The target is coenzyme F420-0:L-glutamate ligase/coenzyme F420-1:gamma-L-glutamate ligase from Actinomycetota.

Target sequence: MTTSSLSGFALEPFPTVTEGDDLAGLITAALREQHIELQHGDILVVASKVVSIAEKRRVDLATVTPGPDALALSAATGKPAEITELILAESQTHFLATPSGPIIARHRLGYQLTSAGIDRDGPDGAWLLPTDPDASARHLRDAITAATGTIVAVVIADSDGRADRRGATVISIGAAGIAPLRVTEHTEPGGRTKEQEETFTDMVAAAAGLILGQRGRGVPVVVLRGIAYEASDDGVRSMLHHGIRP

Starting minibinder sequence: HEQRFIFNNKEYNAKQLAEYLISLINEYAPDDKAAQKAARELQKTIDEGDEKKLSALVTRVVLQHFV

In silico complex, binder last:
Amino acid sequence: MTTSSLSGFALEPFPTVTEGDDLAGLITAALREQHIELQHGDILVVASKVVSIAEKRRVDLATVTPGPDALALSAATGKPAEITELILAESQTHFLATPSGPIIARHRLGYQLTSAGIDRDGPDGAWLLPTDPDASARHLRDAITAATGTIVAVVIADSDGRADRRGATVISIGAAGIAPLRVTEHTEPGGRTKEQEETFTDMVAAAAGLILGQRGRGVPVVVLRGIAYEASDDGVRSMLHHGIRP
Amino acid sequence: HEQRFIFNNKEYNAKQLAEYLISLINEYAPDDKAAQKAARELQKTIDEGDEKKLSALVTRVVLQHFV
């Protein structure tokens, strides 16, 4: 299954998303207003930030009471104690940190992310990840298909750094209608068969990232077209590793 | 001047964390070939005494296999 070319475009302009908004409704209204017809097989890549906003995932830091572990982590890393409390509350396992460095934690849903995906909202707030990004992707896909009559895939994308590089990339945290892992087989000269695994929805998210822009300033919805993929509702969580657990 | 790590609410230097990771791999992942290779790399790097290399390796091993 091979893509030889692809195209992409932003849904621009896009309205400012506020807490409680019907995100699928905003997307379909933007499509109508801009006279954009989706095609079967289009992939809509949606920024995690606007999903979290629509799902009311903001925490007012003034309401956070750090526990002893959060206070200790705050003292050791220099991070605000309210933030370390949220990181611990959202994490499935512990973490790796260095003094004055990032805290890298495994989110309750299994993602390995800086600060468990928590994103500051000014001095007094923070955004948590969507509660279930694969479910959010399914909801968006179902609503968009119902409104447009078009079979589409949805990928929810989030920015995160990689340990071996400067800067940030874009990865998937939720997916619907598209297999998150692509497995291919090929025969080498001499008859040997090799199997290759691709984190395919991460590749899709990274491609859309070229248009989504940087955190807090990008266009939140991108349409990618012409990508060959397998349909699946397995979700991004189906491709996540389990770490070593004592 | 040594690099400090905080792993699961406890503080380590690179050697301490490397030795702890080796023990965890051997106890909880004895049949995991990738983890066992990582444990051998950790031990080899401990033996070489290159603290900078060990710090980088410890970070990679924690992120690939534990976090």

All structures and binding changes described here are computational predictions, not experimental observations.

## Mutant 1: positions 5, 6 and 63

With lysine in place of the binder's Phe5, proline in place of Ile6 and glutamine in place of Leu63, this mutant ranks far lower than its parent, the starting design. No reliable complex emerges. In the parent, Phe5 and Leu63 both rest on target Leu96, while Ile6 pairs its backbone with target Ala97. Proline has no amide hydrogen for strand pairing, and the other swaps put polar groups on a hydrophobic surface, so any of them could be responsible.

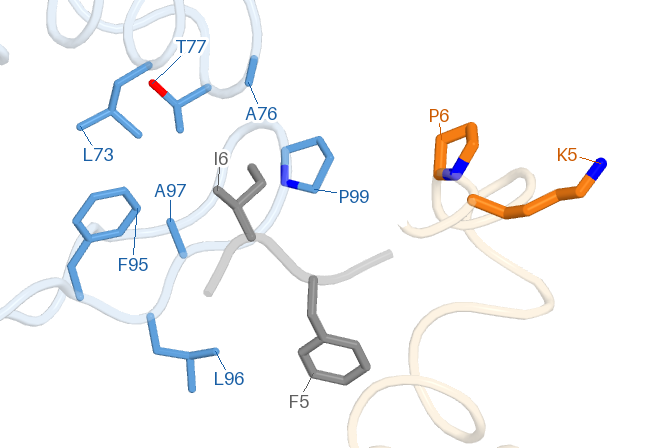
Proline 6 and lysine 5 overlaid on the parent's pose near target Phe95, Leu96 and Ala97, with old side chains gray, new ones orange and target residues blue. Dashes in these pictures mark polar contacts in a single prediction; the text goes by what most predictions agree on, which may be fewer bonds.

## Mutant 2: positions 17, 29 and 67

The binder receives methionine in place of Leu17, aspartate in place of Ala29 and lysine in place of Val67, and is predicted to bind far worse. Its placement becomes uncertain. Leu17 only grazes the target in the parent, but Ala29 sits against target Ile244, and Val67 against target Phe95, Ile104 and Ala105. Bringing charges to these nonpolar contacts is a plausible cause.

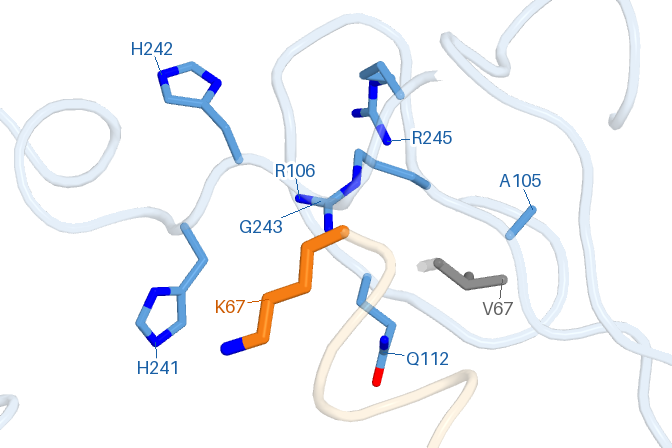
Lysine in place of Val67, overlaid on the parent's pose near target Ala105, Arg106 and Gln112.

## Mutant 3: positions 9, 29 and 63

Glutamate in place of Asn9, lysine in place of Ala29 and phenylalanine in place of Leu63 leave the binder far behind in the prediction. There is no dependable structure to inspect. Position 29 again carries a charge where alanine meets target Ile244, and a rigid ring may fit poorly where leucine lies among target Leu96, Ile104 and Gln112. Neither effect can be separated from replacing Asn9, which touches target Phe95.

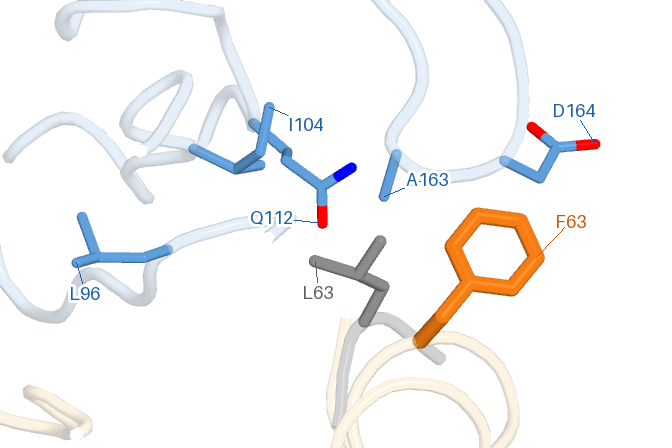
Phenylalanine in place of Leu63, near target Leu96, Ile104 and Gln112.

## Mutant 4: position 33

With glutamate in place of Lys33, the binder ranks about level with the parent. This position in its second helix makes no lasting contact with the target in either form, which probably explains why a charge reversal is tolerated. The swap is not kept.

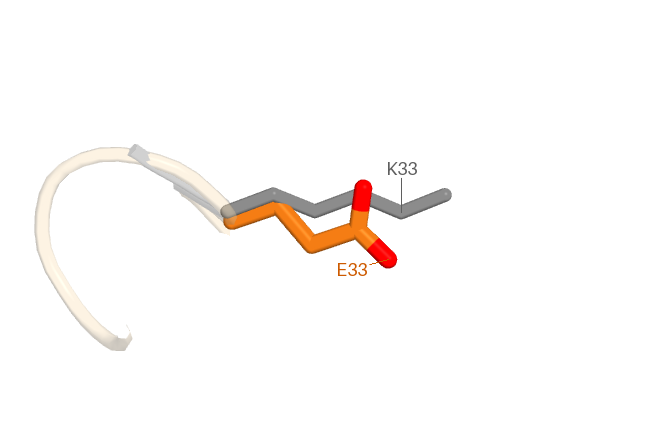
Glutamate in place of Lys33, with no target residue close enough to draw.

## Mutant 5: positions 4, 9 and 62

This mutant has glutamine in place of Arg4, tyrosine in place of Asn9 and alanine in place of Val62, and it ranks far lower. It finds no convincing position on the target. In the parent, these residues touch target Pro99, Phe95 and Leu96, respectively. Alanine may leave a gap beside Leu96, or tyrosine may crowd the loop next to Phe95.

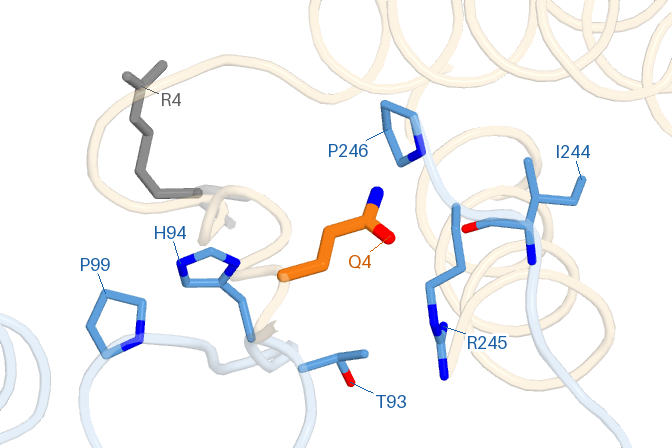
Glutamine in place of Arg4, overlaid on the parent's pose, with target Pro99, His94 and Arg245 among the residues drawn.

## Mutant 6: positions 4, 6 and 7

Phenylalanine in place of Arg4, leucine in place of Ile6 and arginine in place of Phe7 give a binder predicted to bind far worse. It shifts on the target. Where Ile6 contacts target Ala76, Phe95, Ala97 and Thr98, leucine merely brushes Phe95, and the backbone bond to Ala97 is gone. Phe4 also just skims Phe95, Arg7 makes no stable contact, and binder Asn8 loses its hydrogen bonds to the Phe95 backbone. The swaps together appear to undo the strand pairing, perhaps partly because leucine favors a strand less than β-branched isoleucine does.

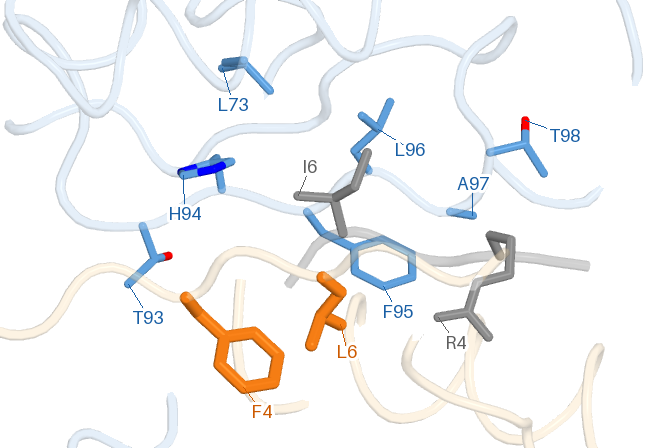
Leucine in place of Ile6 and phenylalanine in place of Arg4, near target Phe95, Leu96, Ala97 and Thr98.

## Mutant 7: position 66

Glutamate in place of Phe66 comes out behind in the prediction. The parent's ring lies against target Ile244, whereas glutamate lies against target His241. The whole binder moves, gaining contacts to target Phe95 and Ala97 through Phe5 but losing those of Arg4 with target Pro99 and Ile6 with target Ala76. This single swap suggests that hydrophobic contact with Ile244 helps position the entire binder.

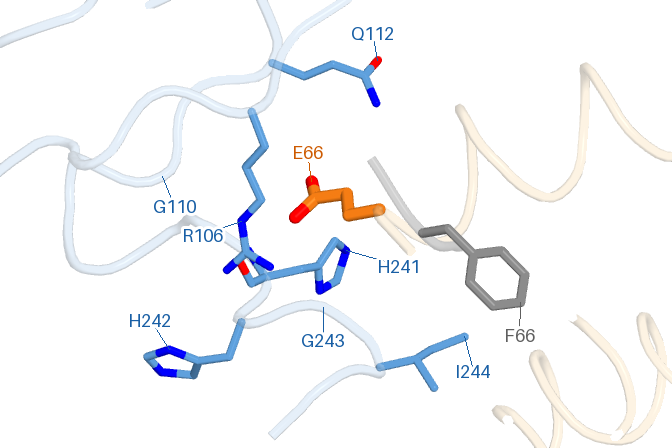
Glutamate in place of Phe66, near target His241, Gly243 and Ile244.

## Mutant 8: positions 4, 9 and 25

The binder ranks far lower with isoleucine in place of Arg4, leucine in place of Asn9 and valine in place of Ile25. No trustworthy binding mode remains. Ile25 hardly reaches target Ile244, so shortening it may matter more to the binder's own fold. The other swaps make loop residues beside target Pro99 and Phe95 hydrophobic, but the contacts do not identify the cause.

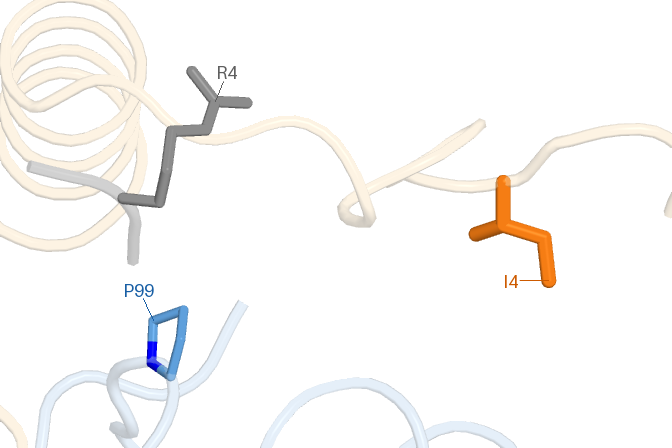
Isoleucine in place of Arg4, overlaid on the parent's pose beside target Pro99.

## Mutant 9: positions 9, 63 and 66

Leucine in place of Asn9, methionine in place of Leu63 and tyrosine in place of Phe66 put this mutant far behind in the prediction. Its docking is unresolved. The swaps at 63 and 66 look conservative, yet they alter the groups that meet target Ile104 and Ile244. Every mutant so far that replaces Asn9 has lost a defined pose, hinting that the loop needs this small polar residue, although it is never changed alone.

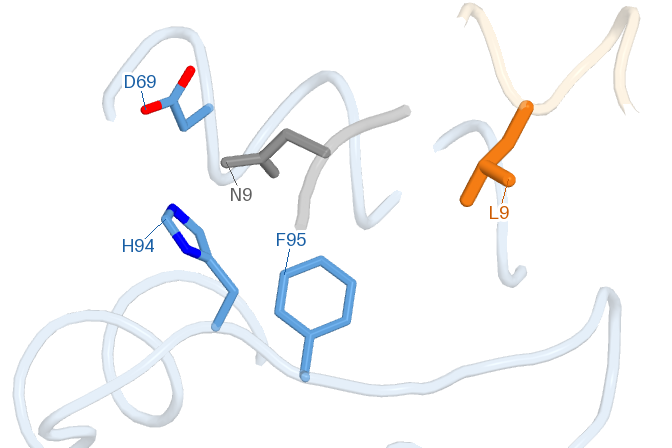
Leucine in place of Asn9, overlaid on the parent's pose near target Asp69, His94 and Phe95.

## Mutant 10: positions 56, 62 and 65

With aspartate in place of Ala56, threonine in place of Val62 and tyrosine in place of His65, the binder is predicted to bind far better. Tyr65 keeps the histidine's backbone hydrogen bond to target Ile244 and adds packing against that residue, a suitable use for a larger aromatic ring. Thr62 is shaped much like valine but meets target Phe95 instead of Leu96, suggesting that the binder now sits differently along the target strand. Position 56 stays out of steady contact. The gain belongs to the three swaps together, and this mutant becomes the parent.

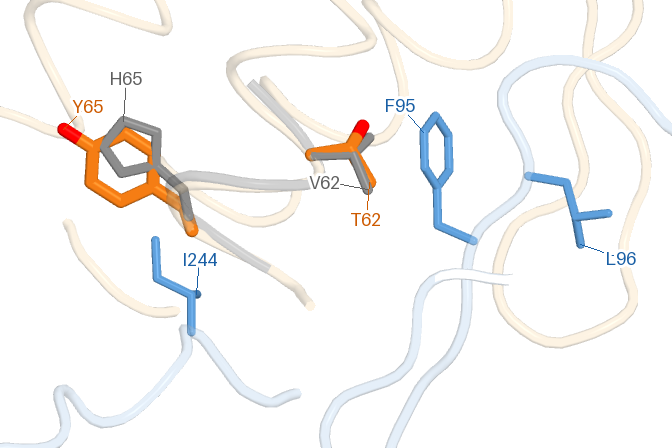
Tyrosine in place of His65 and threonine in place of Val62, near target Phe95, Leu96 and Ile244.

## Mutant 11: positions 4, 7 and 63

Glutamine in place of Arg4, tyrosine in place of Phe7 and tyrosine in place of Leu63 rank lower than the new parent. Gln4 still touches target Pro99. In the parent, Phe7 and Leu63 both lie on target Phe95, but the tyrosines meet Leu96 instead, with Tyr63 also reaching target Ala163. Although position 63 keeps its contact with target Ile104 and backbone bond to target Gln112, the lost packing around Phe95 may outweigh the additions.

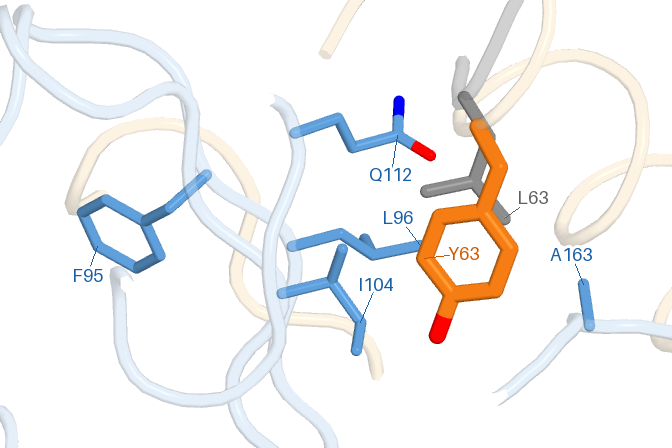
Tyrosine in place of Leu63, near target Phe95, Leu96, Ile104, Gln112 and Ala163.

## Mutant 12: position 34

Glutamate in place of Ala34 comes out ahead in the prediction. Neither residue holds a contact with the target, and the only interface change is that binder Tyr28 stops touching target Arg245. The contacts therefore do not explain the gain. The swap is carried forward into the parent.

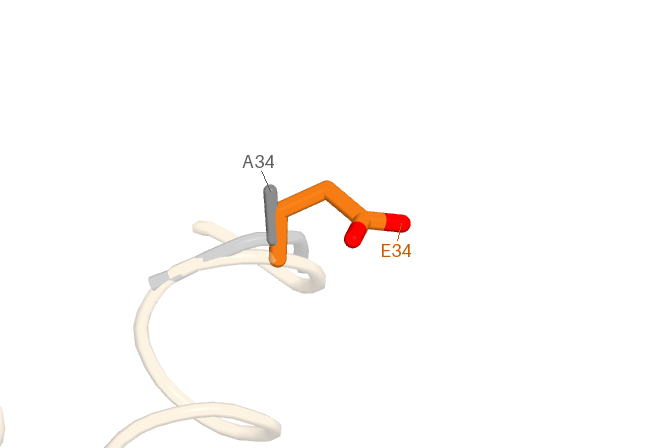
Glutamate in place of Ala34, with no target residue near enough to be shown.

## Mutant 13: positions 8, 59 and 63

This mutant carries aspartate in place of Asn8, isoleucine in place of Thr59 and isoleucine in place of Leu63, and it ranks higher. Each new residue keeps its predecessor's partners. Asp8 touches target Thr93 and hydrogen-bonds to the backbone of target His94, Ile59 lies on target Phe95, and Ile63 meets both Phe95 and Ile104. Elsewhere, binder Tyr28 regains target Arg245, while binder Phe66 loses a backbone bond to Thr93. A more hydrophobic cover for Phe95 is a reasonable explanation, though no swap is tested separately. All three pass into the parent.

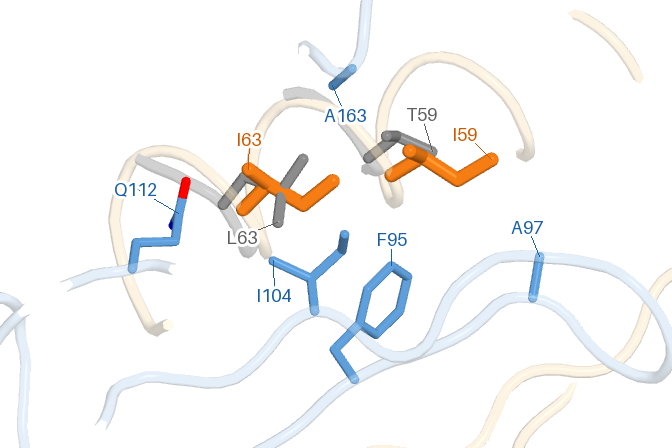
Isoleucines in place of Leu63 and Thr59, near target Phe95, Ala97 and Ile104.

## Mutant 14: positions 5, 8 and 24

Valine in place of Phe5, isoleucine in place of Asp8 and histidine in place of Leu24 are predicted to make binding far worse. The complex cannot be placed with confidence. Valine offers less surface to target Phe95 and Ala97 than phenylalanine does, and isoleucine's side chain cannot hydrogen-bond to the backbone of target His94. Leu24 only grazes target Ile244 and Pro246, so its part is harder to judge.

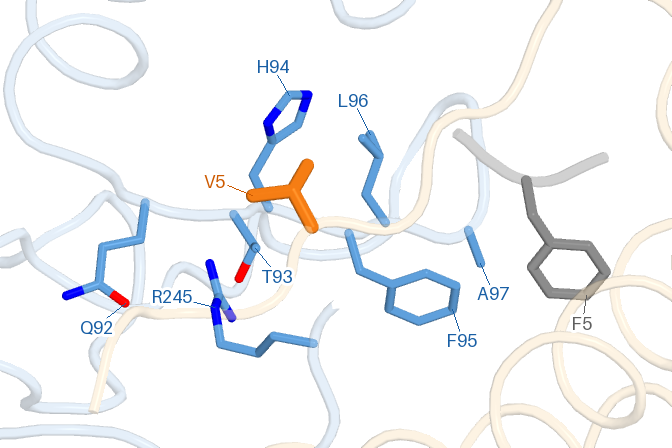
Valine in place of Phe5, overlaid on the parent's pose near target Phe95, Leu96 and Ala97.

## Mutant 15: positions 8, 24 and 66

With asparagine in place of Asp8, methionine in place of Leu24 and tryptophan in place of Phe66, the binder ranks far lower. Some local contacts grow: Met24 settles on target Pro246, and Trp66 adds a hydrogen bond to the backbone of target Ile244. However, position 8 now pairs with target Phe95 instead of His94, and binder Gln3 and Arg4 lose their bonds to target Thr98. The strand seems to have slipped toward its starting alignment. Asparagine pairs with His94 in the previous parent, so that swap alone is an unlikely explanation.

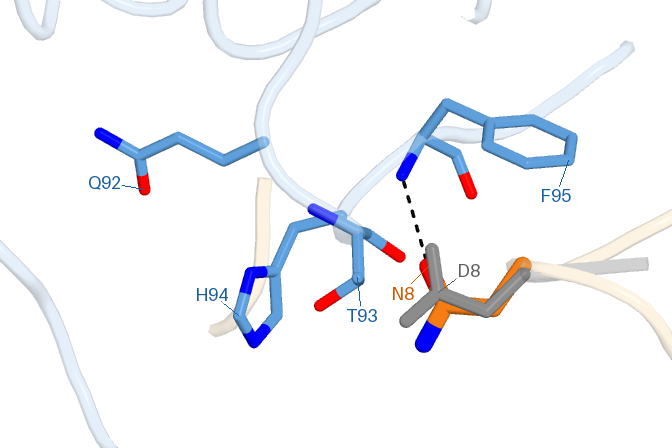
Asparagine in place of Asp8, near target Thr93, His94 and Phe95.

## Mutant 16: positions 7, 8 and 62

Tyrosine in place of Phe7, phenylalanine in place of Asp8 and histidine in place of Thr62 come out far behind in the prediction. No credible pose is found. The parent's Phe7 and Thr62 both touch target Phe95, and larger side chains may crowd that ring. Phe8 also gives up the side-chain hydrogen bonding that aspartate offers target His94.

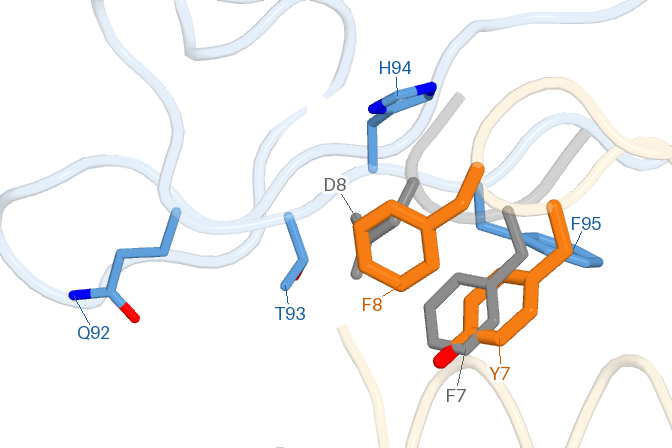
Phenylalanine in place of Asp8 and tyrosine in place of Phe7, near target Thr93, His94 and Phe95.

## What the target favors

The best design overall is mutant 13, which also carries the swaps of mutants 10 and 12. It ranks far higher than the starting design, and its interface is confidently predicted.

Final sequence: HEQRFIFDNKEYNAKQLAEYLISLINEYAPDDKEAQKAARELQKTIDEGDEKKLSDLVIRVTIQYFV

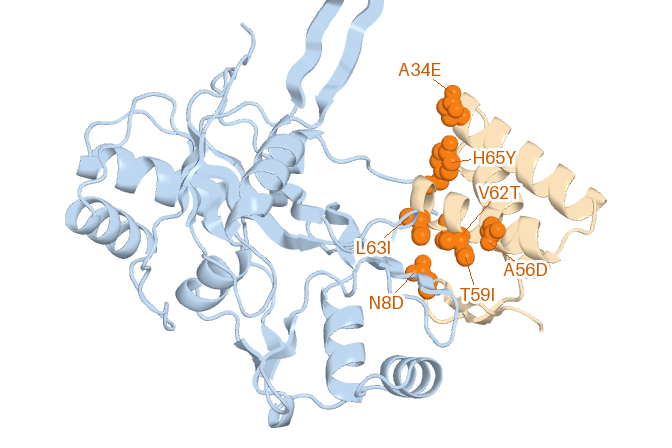
The final complex, with the target pale blue, the binder pale orange and side chains that differ from the start as orange spheres.

The predictions favor a binder that pairs its backbone with the target's strand, through Arg4 to target Thr98, Ile6 to target Leu96 and Asp8 to target His94. This segment seems best served by a β-branched residue at 6 and small polar residues at 8 and 9, with Asn9 hydrogen-bonding to target Asp69 and His94.

Target Phe95 is the center of the packing. The favored arrangement surrounds it with the binder's phenylalanines at 5 and 7 and compact, branched side chains at 59, 62 and 63, while Ile63 and Val67 cover target Ile104. A second patch, at target Ile244, suits aromatic residues at 65 and 66 and alanine at 29, with binder Tyr28 resting on target Arg245 and Pro246. Away from the interface, glutamate at 34 helps for reasons the contacts do not reveal.

The predictions argue against proline in the binder's strand, charges on the hydrophobic patches, large or nonpolar residues at 8 and 9, and rings at 62 or 63. Most of these cautions rest on combined swaps, and only the cost of glutamate at 66 is shown in isolation. Extra local contacts appear to be a poor trade when they come with a loss of strand alignment or of packing around target Phe95.